Mutations in a minibinder against a bacterial MazF family transcriptional regulator

The binder covers a surface of this MazF family protein made up of an exposed strand edge, a hydrophobic stretch of the C-terminal helix and a loop bearing phenylalanines. All structures here are computed, as is every verdict on whether a mutation strengthens, weakens or preserves binding; nothing is measured.

Target sequence: MAAFGRASVVLVEFPFSDLSKTKLRPAVVLAQANQQDWFLCQITSNAGIDDKAIEIKDTDFVTGSLRQKSFARPDKIFTGHEVLINRRVGILRDDATSKLIEVVVSILRQK

Starting binder, 66 residues: MKKFYFFDLNGIEFFIVADGSKYTRKDLDKLLSKLLDGEDAKELRKKLDETFKSTSDKEFKKFFKA

A model of the two together, with the target as the first chain:
């Protein structure tokens, strides 16, 4: 079982829209929700879909990487039970993680 | 039994899976408390009371489109 926490980049099993299938999707761990659940920020390879998307560069990693150009979506947050977290693929630098979280906070504070 | 909650809070779309875990409202309150000062978190709790509801599978599809 891989250890993970804030700033971890993980692969998470997500159900498809019909709820009968899952697919691995990358995400940034933002915070622990409770003992077994985590709040995660969606990662996508499609920059054009979201004007709030923040590029995750190779230089943003302390360790690990993503295989392709990737973007965190601070306006798409979900929970993941630790059993659904397949594995950790990297850890972001603290400044990169803080920047992402500051954007999430900025959105939450909007009227 | 799996339950899914999809909602928007101030422009952030949340998707919460409640299968095998305890309540999403308490977990969301913890997240807000970790991210914001107590007064800011209190203000958002008011908005959350207006928006946090169990949602249909239709909203689930919108969340996971790229």
């Amino acid at each position: 079982m891989a250890a993970f926490g804030r700033a971890s980049v993980v692969l998470v099993e997500f159900p498809f829209s019909d709820l009968s299938k899952t697919k691995l999707r990358p995400a940034v761990v933002l915070a622990q929700a409770n003992q077994q659940d985590w709040f995660l920020c969606q990662i996508t390879s499609n920059a054009g879909i979201d004007d709030k998307a923040i590029e995750i560069k190779d230089t943003d990693f302390v360790t690990g990487s993503l295989r392709q150009k990737s973007f965190a979506r601070p306006d798409k947050i979900f929970t993941g039970h630790e059993v659904l977290i397949n594995r950790r693929v990297g850890i972001l630098r603290d400044d990169a993680t803080s920047k992402l979280i500051e954007v999430v906070v900025s959105i939450l504070r909007q009227k | 039994m799996k339950k899914f909650y999809f909602f928007d809070l101030n422009g952030i779309e949340f998707f919460i899976v409640a299968d095998g875990s305890k309540y999403t409202r308490k977990d969301l309150d913890k997240l807000l408390s970790k991210l914001l000062d107590g007064e800011d978190a209190k203000e958002l709790r008011k908005k959350l009371d207006e928006t946090f509801k169990s949602t249909s599978d239709k909203e689930f599809k919108k969340f996971f489109k790229a």

In the starting model, the binder's second strand pairs with the backbone of target D75, I77 and T79. Its first helix lies against target F39, its second meets target L108 and R109, and its third covers target F78 and the loop from F14 to S17. Each step mutates the parent sequence, the best binder so far, and only a predicted improvement is carried forward.

With V to S at position 17 and F to L at position 63, the binder is predicted to bind less tightly. In the parent, binder V17 makes a backbone hydrogen bond to target T79, and binder F63 rests on target K76 and F78. The variant cannot be placed reliably, and either loss of hydrophobic bulk could be responsible.

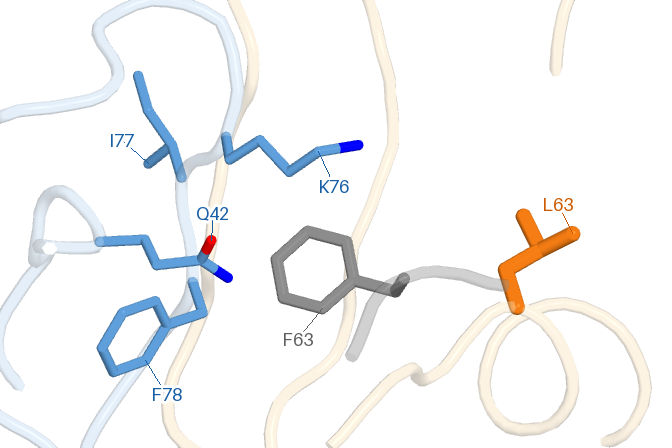
F to L at position 63, overlaid on the parent pose, with the old side chain gray, the new one orange and target Q42, K76, I77 and F78 blue. Dashes in these pictures mark polar contacts in a single prediction; a bond that most other predictions lack is treated as absent in the text.

Predicted binding after F to V at position 15 and D to Y at position 40 is reduced. Binder F15 lies in the paired strand against target F78, while binder D40 forms a salt bridge with target R109. Valine has less reach and tyrosine lacks the charge, but no dependable structure emerges to separate these effects.

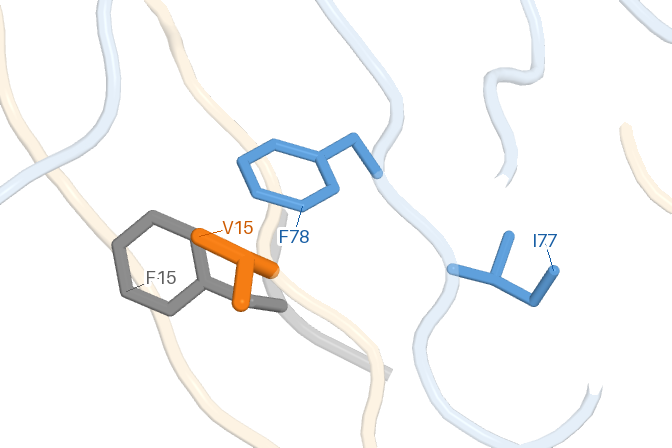
F to V at position 15, with target I77 and F78.

The variant with F to L at position 4 and L to H at position 36 shows poorer computed binding. Beforehand, binder F4 in the first strand touches target L19, and binder loop residue L36 meets target V105 and R109. The new pose is uncertain, though a smaller or more polar side chain may weaken these contacts.

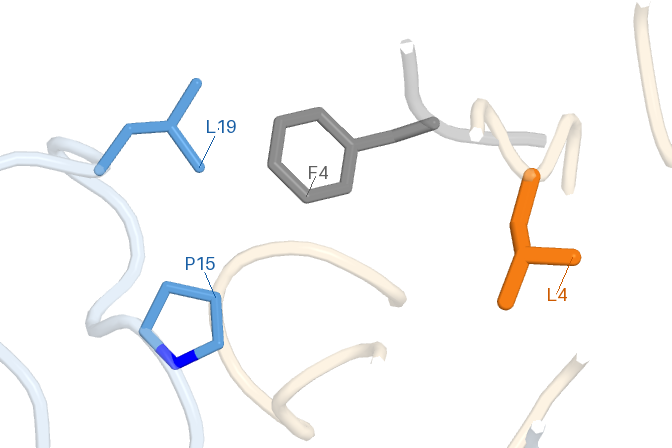
F to L at position 4 on the parent pose, with target P15 and L19.

With F to K at position 60 and A to L at position 66, weaker binding is expected. Binder F60 covers target P15, F16 and S17, whereas binder A66 only grazes the target. Replacing a packed ring with a charge is the likelier cause, although the variant's contacts are unresolved.

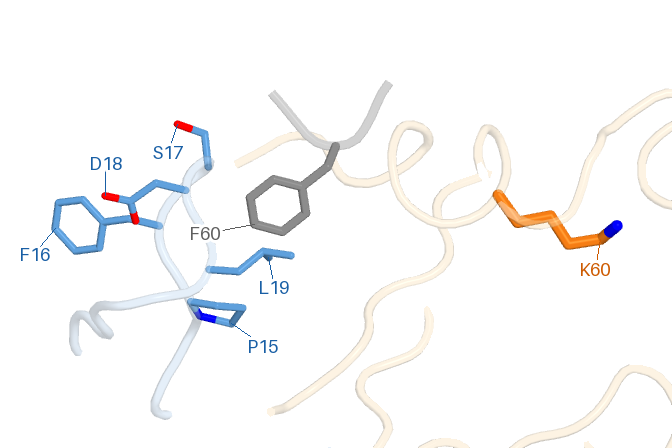
F to K at position 60 on the parent pose, with target P15 through L19.

Modelled binding after K to E at position 61 is reduced, and the binder finds no convincing position. In the parent, binder K61 leans on target S17. The reversed charge may be unwelcome near target D18, but the contacts do not establish this.

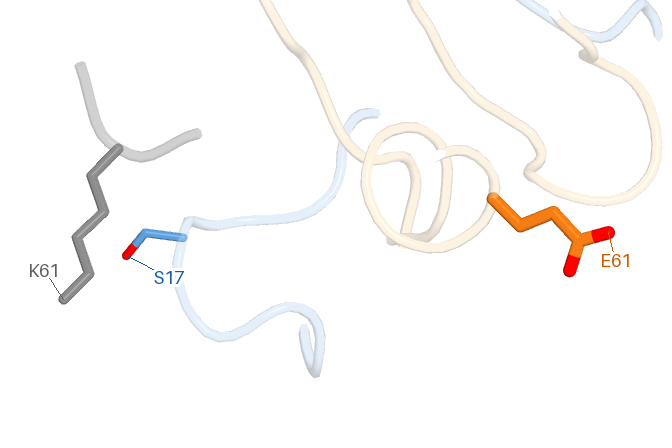
K to E at position 61 on the parent pose, with target S17.

The variant with G to L at position 11 and L to R at position 36 shows poorer predicted binding. Binder G11 skims target D75 and I107, and binder L36 touches target V105 and R109. Leucine may strain the glycine loop, or arginine may repel target R109; the model is too uncertain to tell.

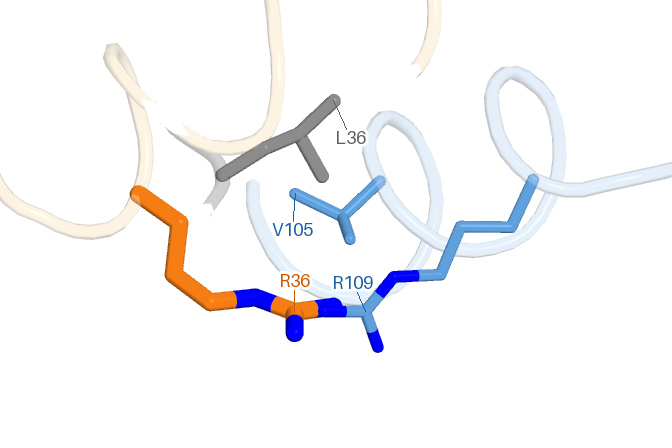
L to R at position 36 on the parent pose, with target V105 and R109.

With I to V at position 16, the binder is predicted to hold the target less tightly. Binder I16, in the paired strand, sits against target T79. That contact hardly explains why so small a trim leaves no trustworthy pose.

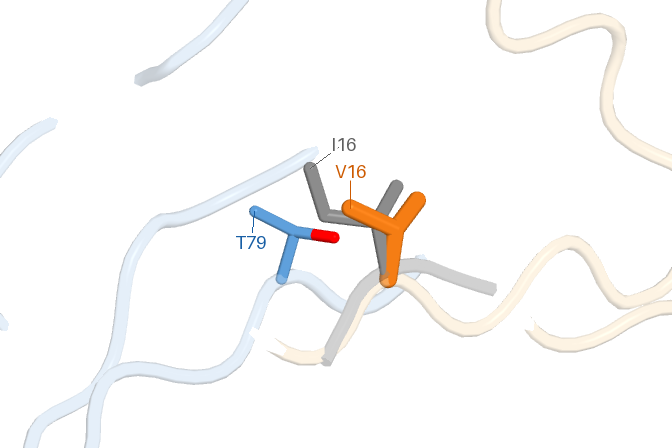
I to V at position 16, with target T79.

Computed binding after I to V at position 12 and D to E at position 27 is about unchanged. On the second strand, binder V12 retains target D75, I107 and L108 but gives up I77 and V104. On the first helix, binder E27 loses target A33, keeps the hydrogen bond to target N34 and stays near the like charge of target D37. Neither mutation is kept at this step.

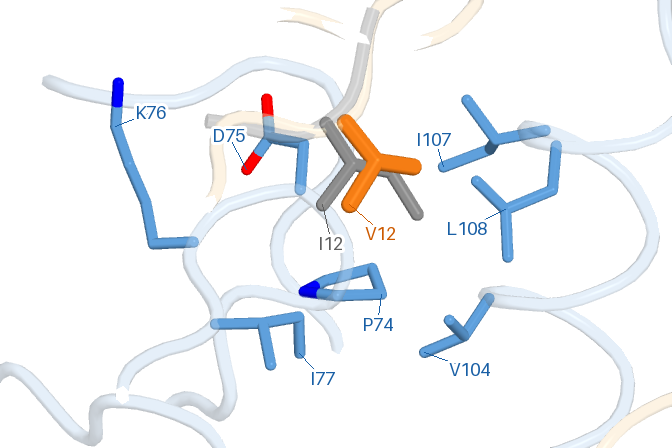
I to V at position 12, with target D75, I77, V104, I107 and L108.

The variant with L to N at position 44 shows poorer modelled binding. Binder L44, on the second helix, meets target L108, and the variant has no well-defined placement. A polar amide probably substitutes badly in this contact between leucines.

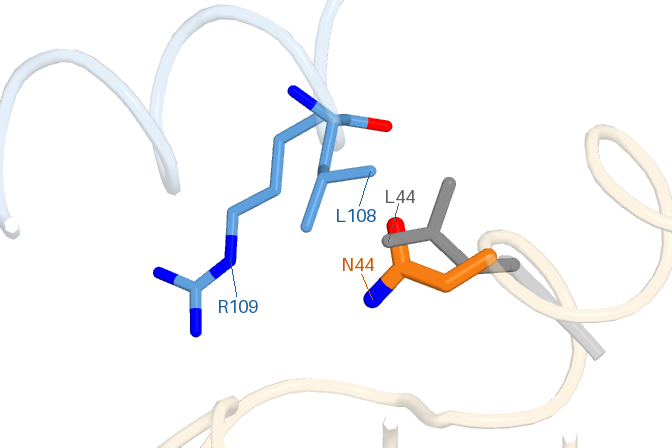
L to N at position 44, with target L108 and R109.

With I to V at position 12 and D to K at position 57, the binder is predicted to bind more tightly and becomes the parent sequence. Binder V12 again keeps target D75, I107 and L108. On the third helix, binder D57 has no stable contact, while K57 brushes target F16 and S17. The earlier neutral step with V12 points toward the lysine, perhaps through its charge, but neither mutation is tested alone.

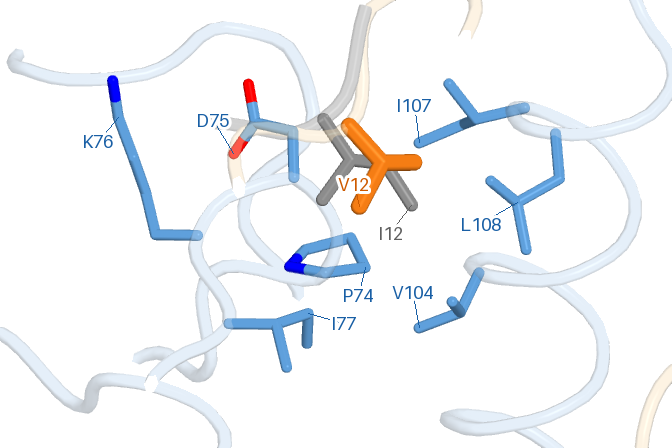
I to V at position 12, with target P74 through I77, V104, I107 and L108.

Predicted binding after F to N at position 60 and F to L at position 63 is reduced. In the parent, binder F60 contacts target F16, and binder F63 lies on target K76, I77 and F78. No credible pose remains, as in the earlier steps that remove either ring, suggesting that this surface favors aromatic side chains.

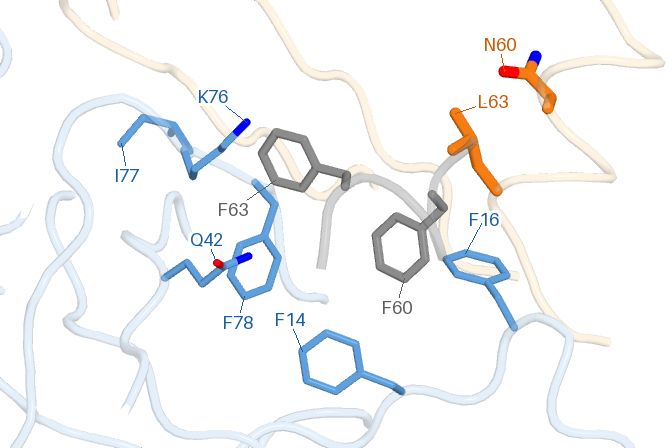
F to N at position 60 and F to L at position 63 on the parent pose, with target F14, F16, Q42 and K76 through F78.

The variant with A to Q at position 66 shows better computed binding and is carried forward. The binder's terminal alanine scarcely reaches target R25, N46 and I49, whereas glutamine settles against I49, plausibly because it is longer. Elsewhere, binder D27 gains packing against target N34.

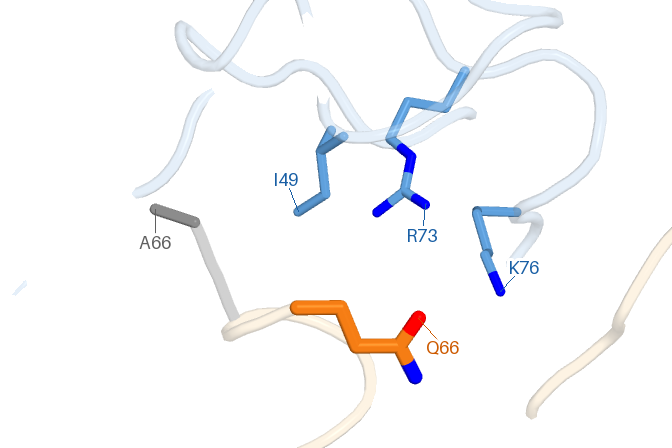
A to Q at position 66, with the old binder overlaid on the new pose beside target I49, R73 and K76.

With I to V at position 16 and L to I at position 28, tighter binding is expected, and both mutations are kept. Binder V16 still meets target T79, and binder I28 in the first helix still meets target F39. Other contacts shift, with binder L35 replacing L36 against target V105. Since V16 alone fares worse in the starting sequence, its effect seems to depend on I28 or the intervening mutations.

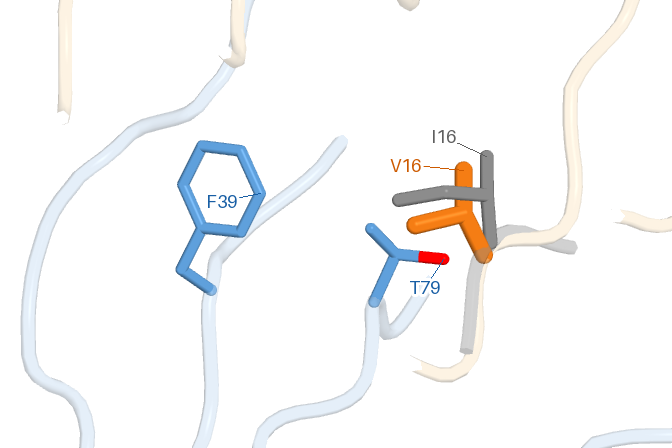
I to V at position 16, with target F39 and T79.

Modelled binding after F to L at position 15 is reduced. Leucine preserves the backbone hydrogen bonds to target I77 and T79 but loses the ring's packing against target K76 and F78. Strand pairing and contacts gained elsewhere apparently cannot make up for it.

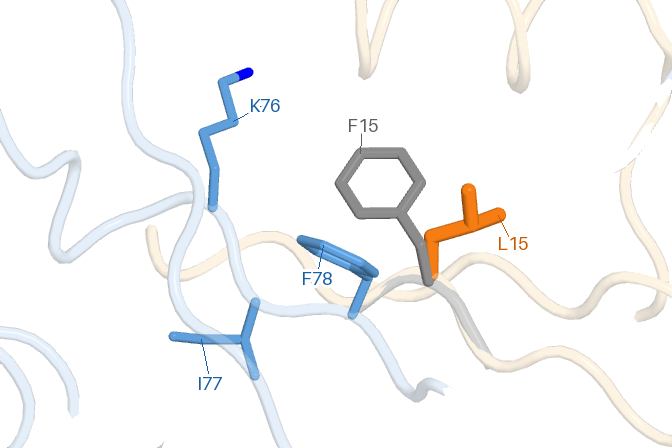
F to L at position 15, with target K76, I77 and F78.

The variant with Y to Q at position 23 and D to E at position 40 shows better predicted binding and becomes the parent. Binder position 23, in the first helix, only grazes target N34 either way. Binder E40 keeps the salt bridge to target R109 and now also lies against it. Its extra length may help, though it is not tested alone and other contacts move: binder L9 gains target L108, while binder F15 loses its packing.

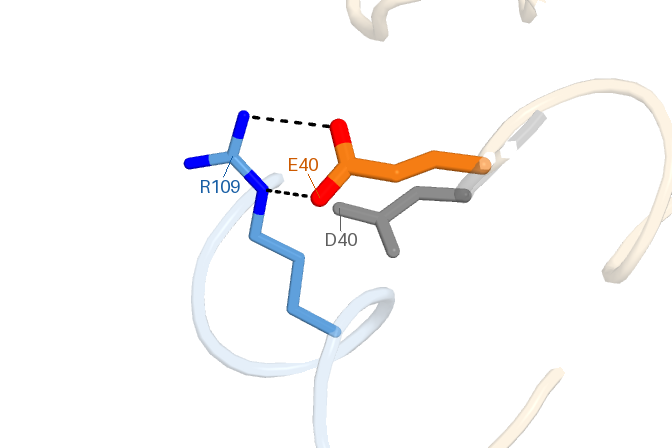
D to E at position 40, with target R109.

With K to N at position 65, the binder is predicted to bind more tightly, and the mutation is kept. Binder K65, ending the third helix, has no lasting contact, whereas N65 makes a backbone hydrogen bond to target R25. Binder F60 and F64 gain target P15 and V12, respectively, so the benefit may come from a reseating of the helix.

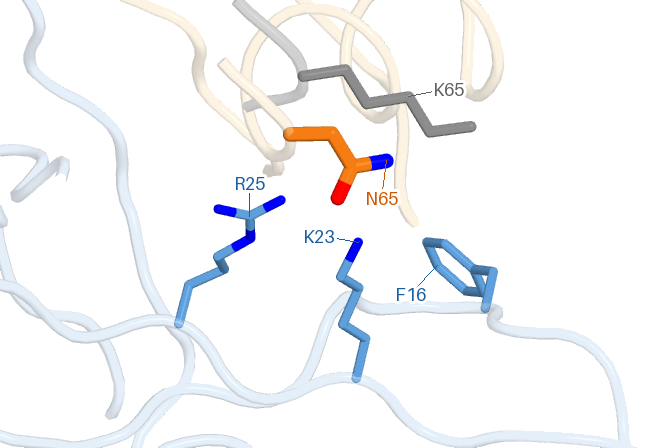
K to N at position 65, with target F16, K23 and R25.

This variant is the best overall, with a confidently modelled interface and far better predicted binding than the start. It carries V12, V16, Q23, I28, E40, K57, N65 and Q66.

Final binder: MKKFYFFDLNGVEFFVVADGSKQTRKDIDKLLSKLLDGEEAKELRKKLDETFKSTSKKEFKKFFNQ

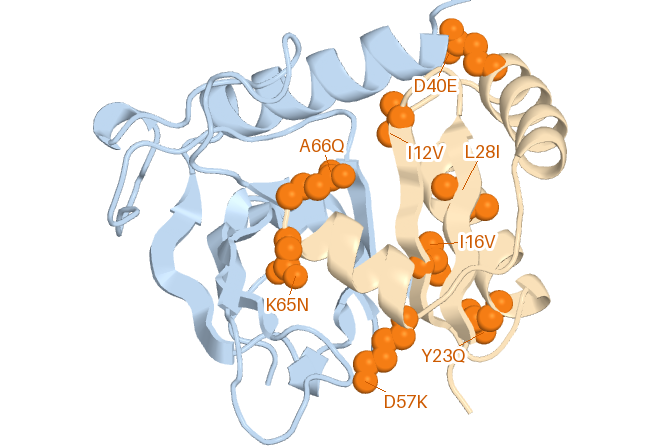
The final complex, with the target pale blue, the binder pale orange and side chains that differ from the start as orange spheres.

The predictions favor a binder whose residues 13, 15 and 17 make backbone hydrogen bonds along target D75, I77 and T79. Phenylalanine is preferred at binder position 15, although its packing varies between models, and valine serves at 12 and 16 in some combinations. Against the target's C-terminal helix, the favored binder has leucines at 9, 35, 36 and 44 and an acid at 40 to meet target R109.

On the binder's third helix, the predictions favor phenylalanines at 60, 63 and 64 over the patch around target F14 and F78, with lysines at 57 and 61 beside the target loop and neutral amides at 65 and 66. They argue against leucine at 15, asparagine at 44 and glutamate at 61 and, from paired mutations only, against polar residues at 36 or removing the rings at 60 and 63.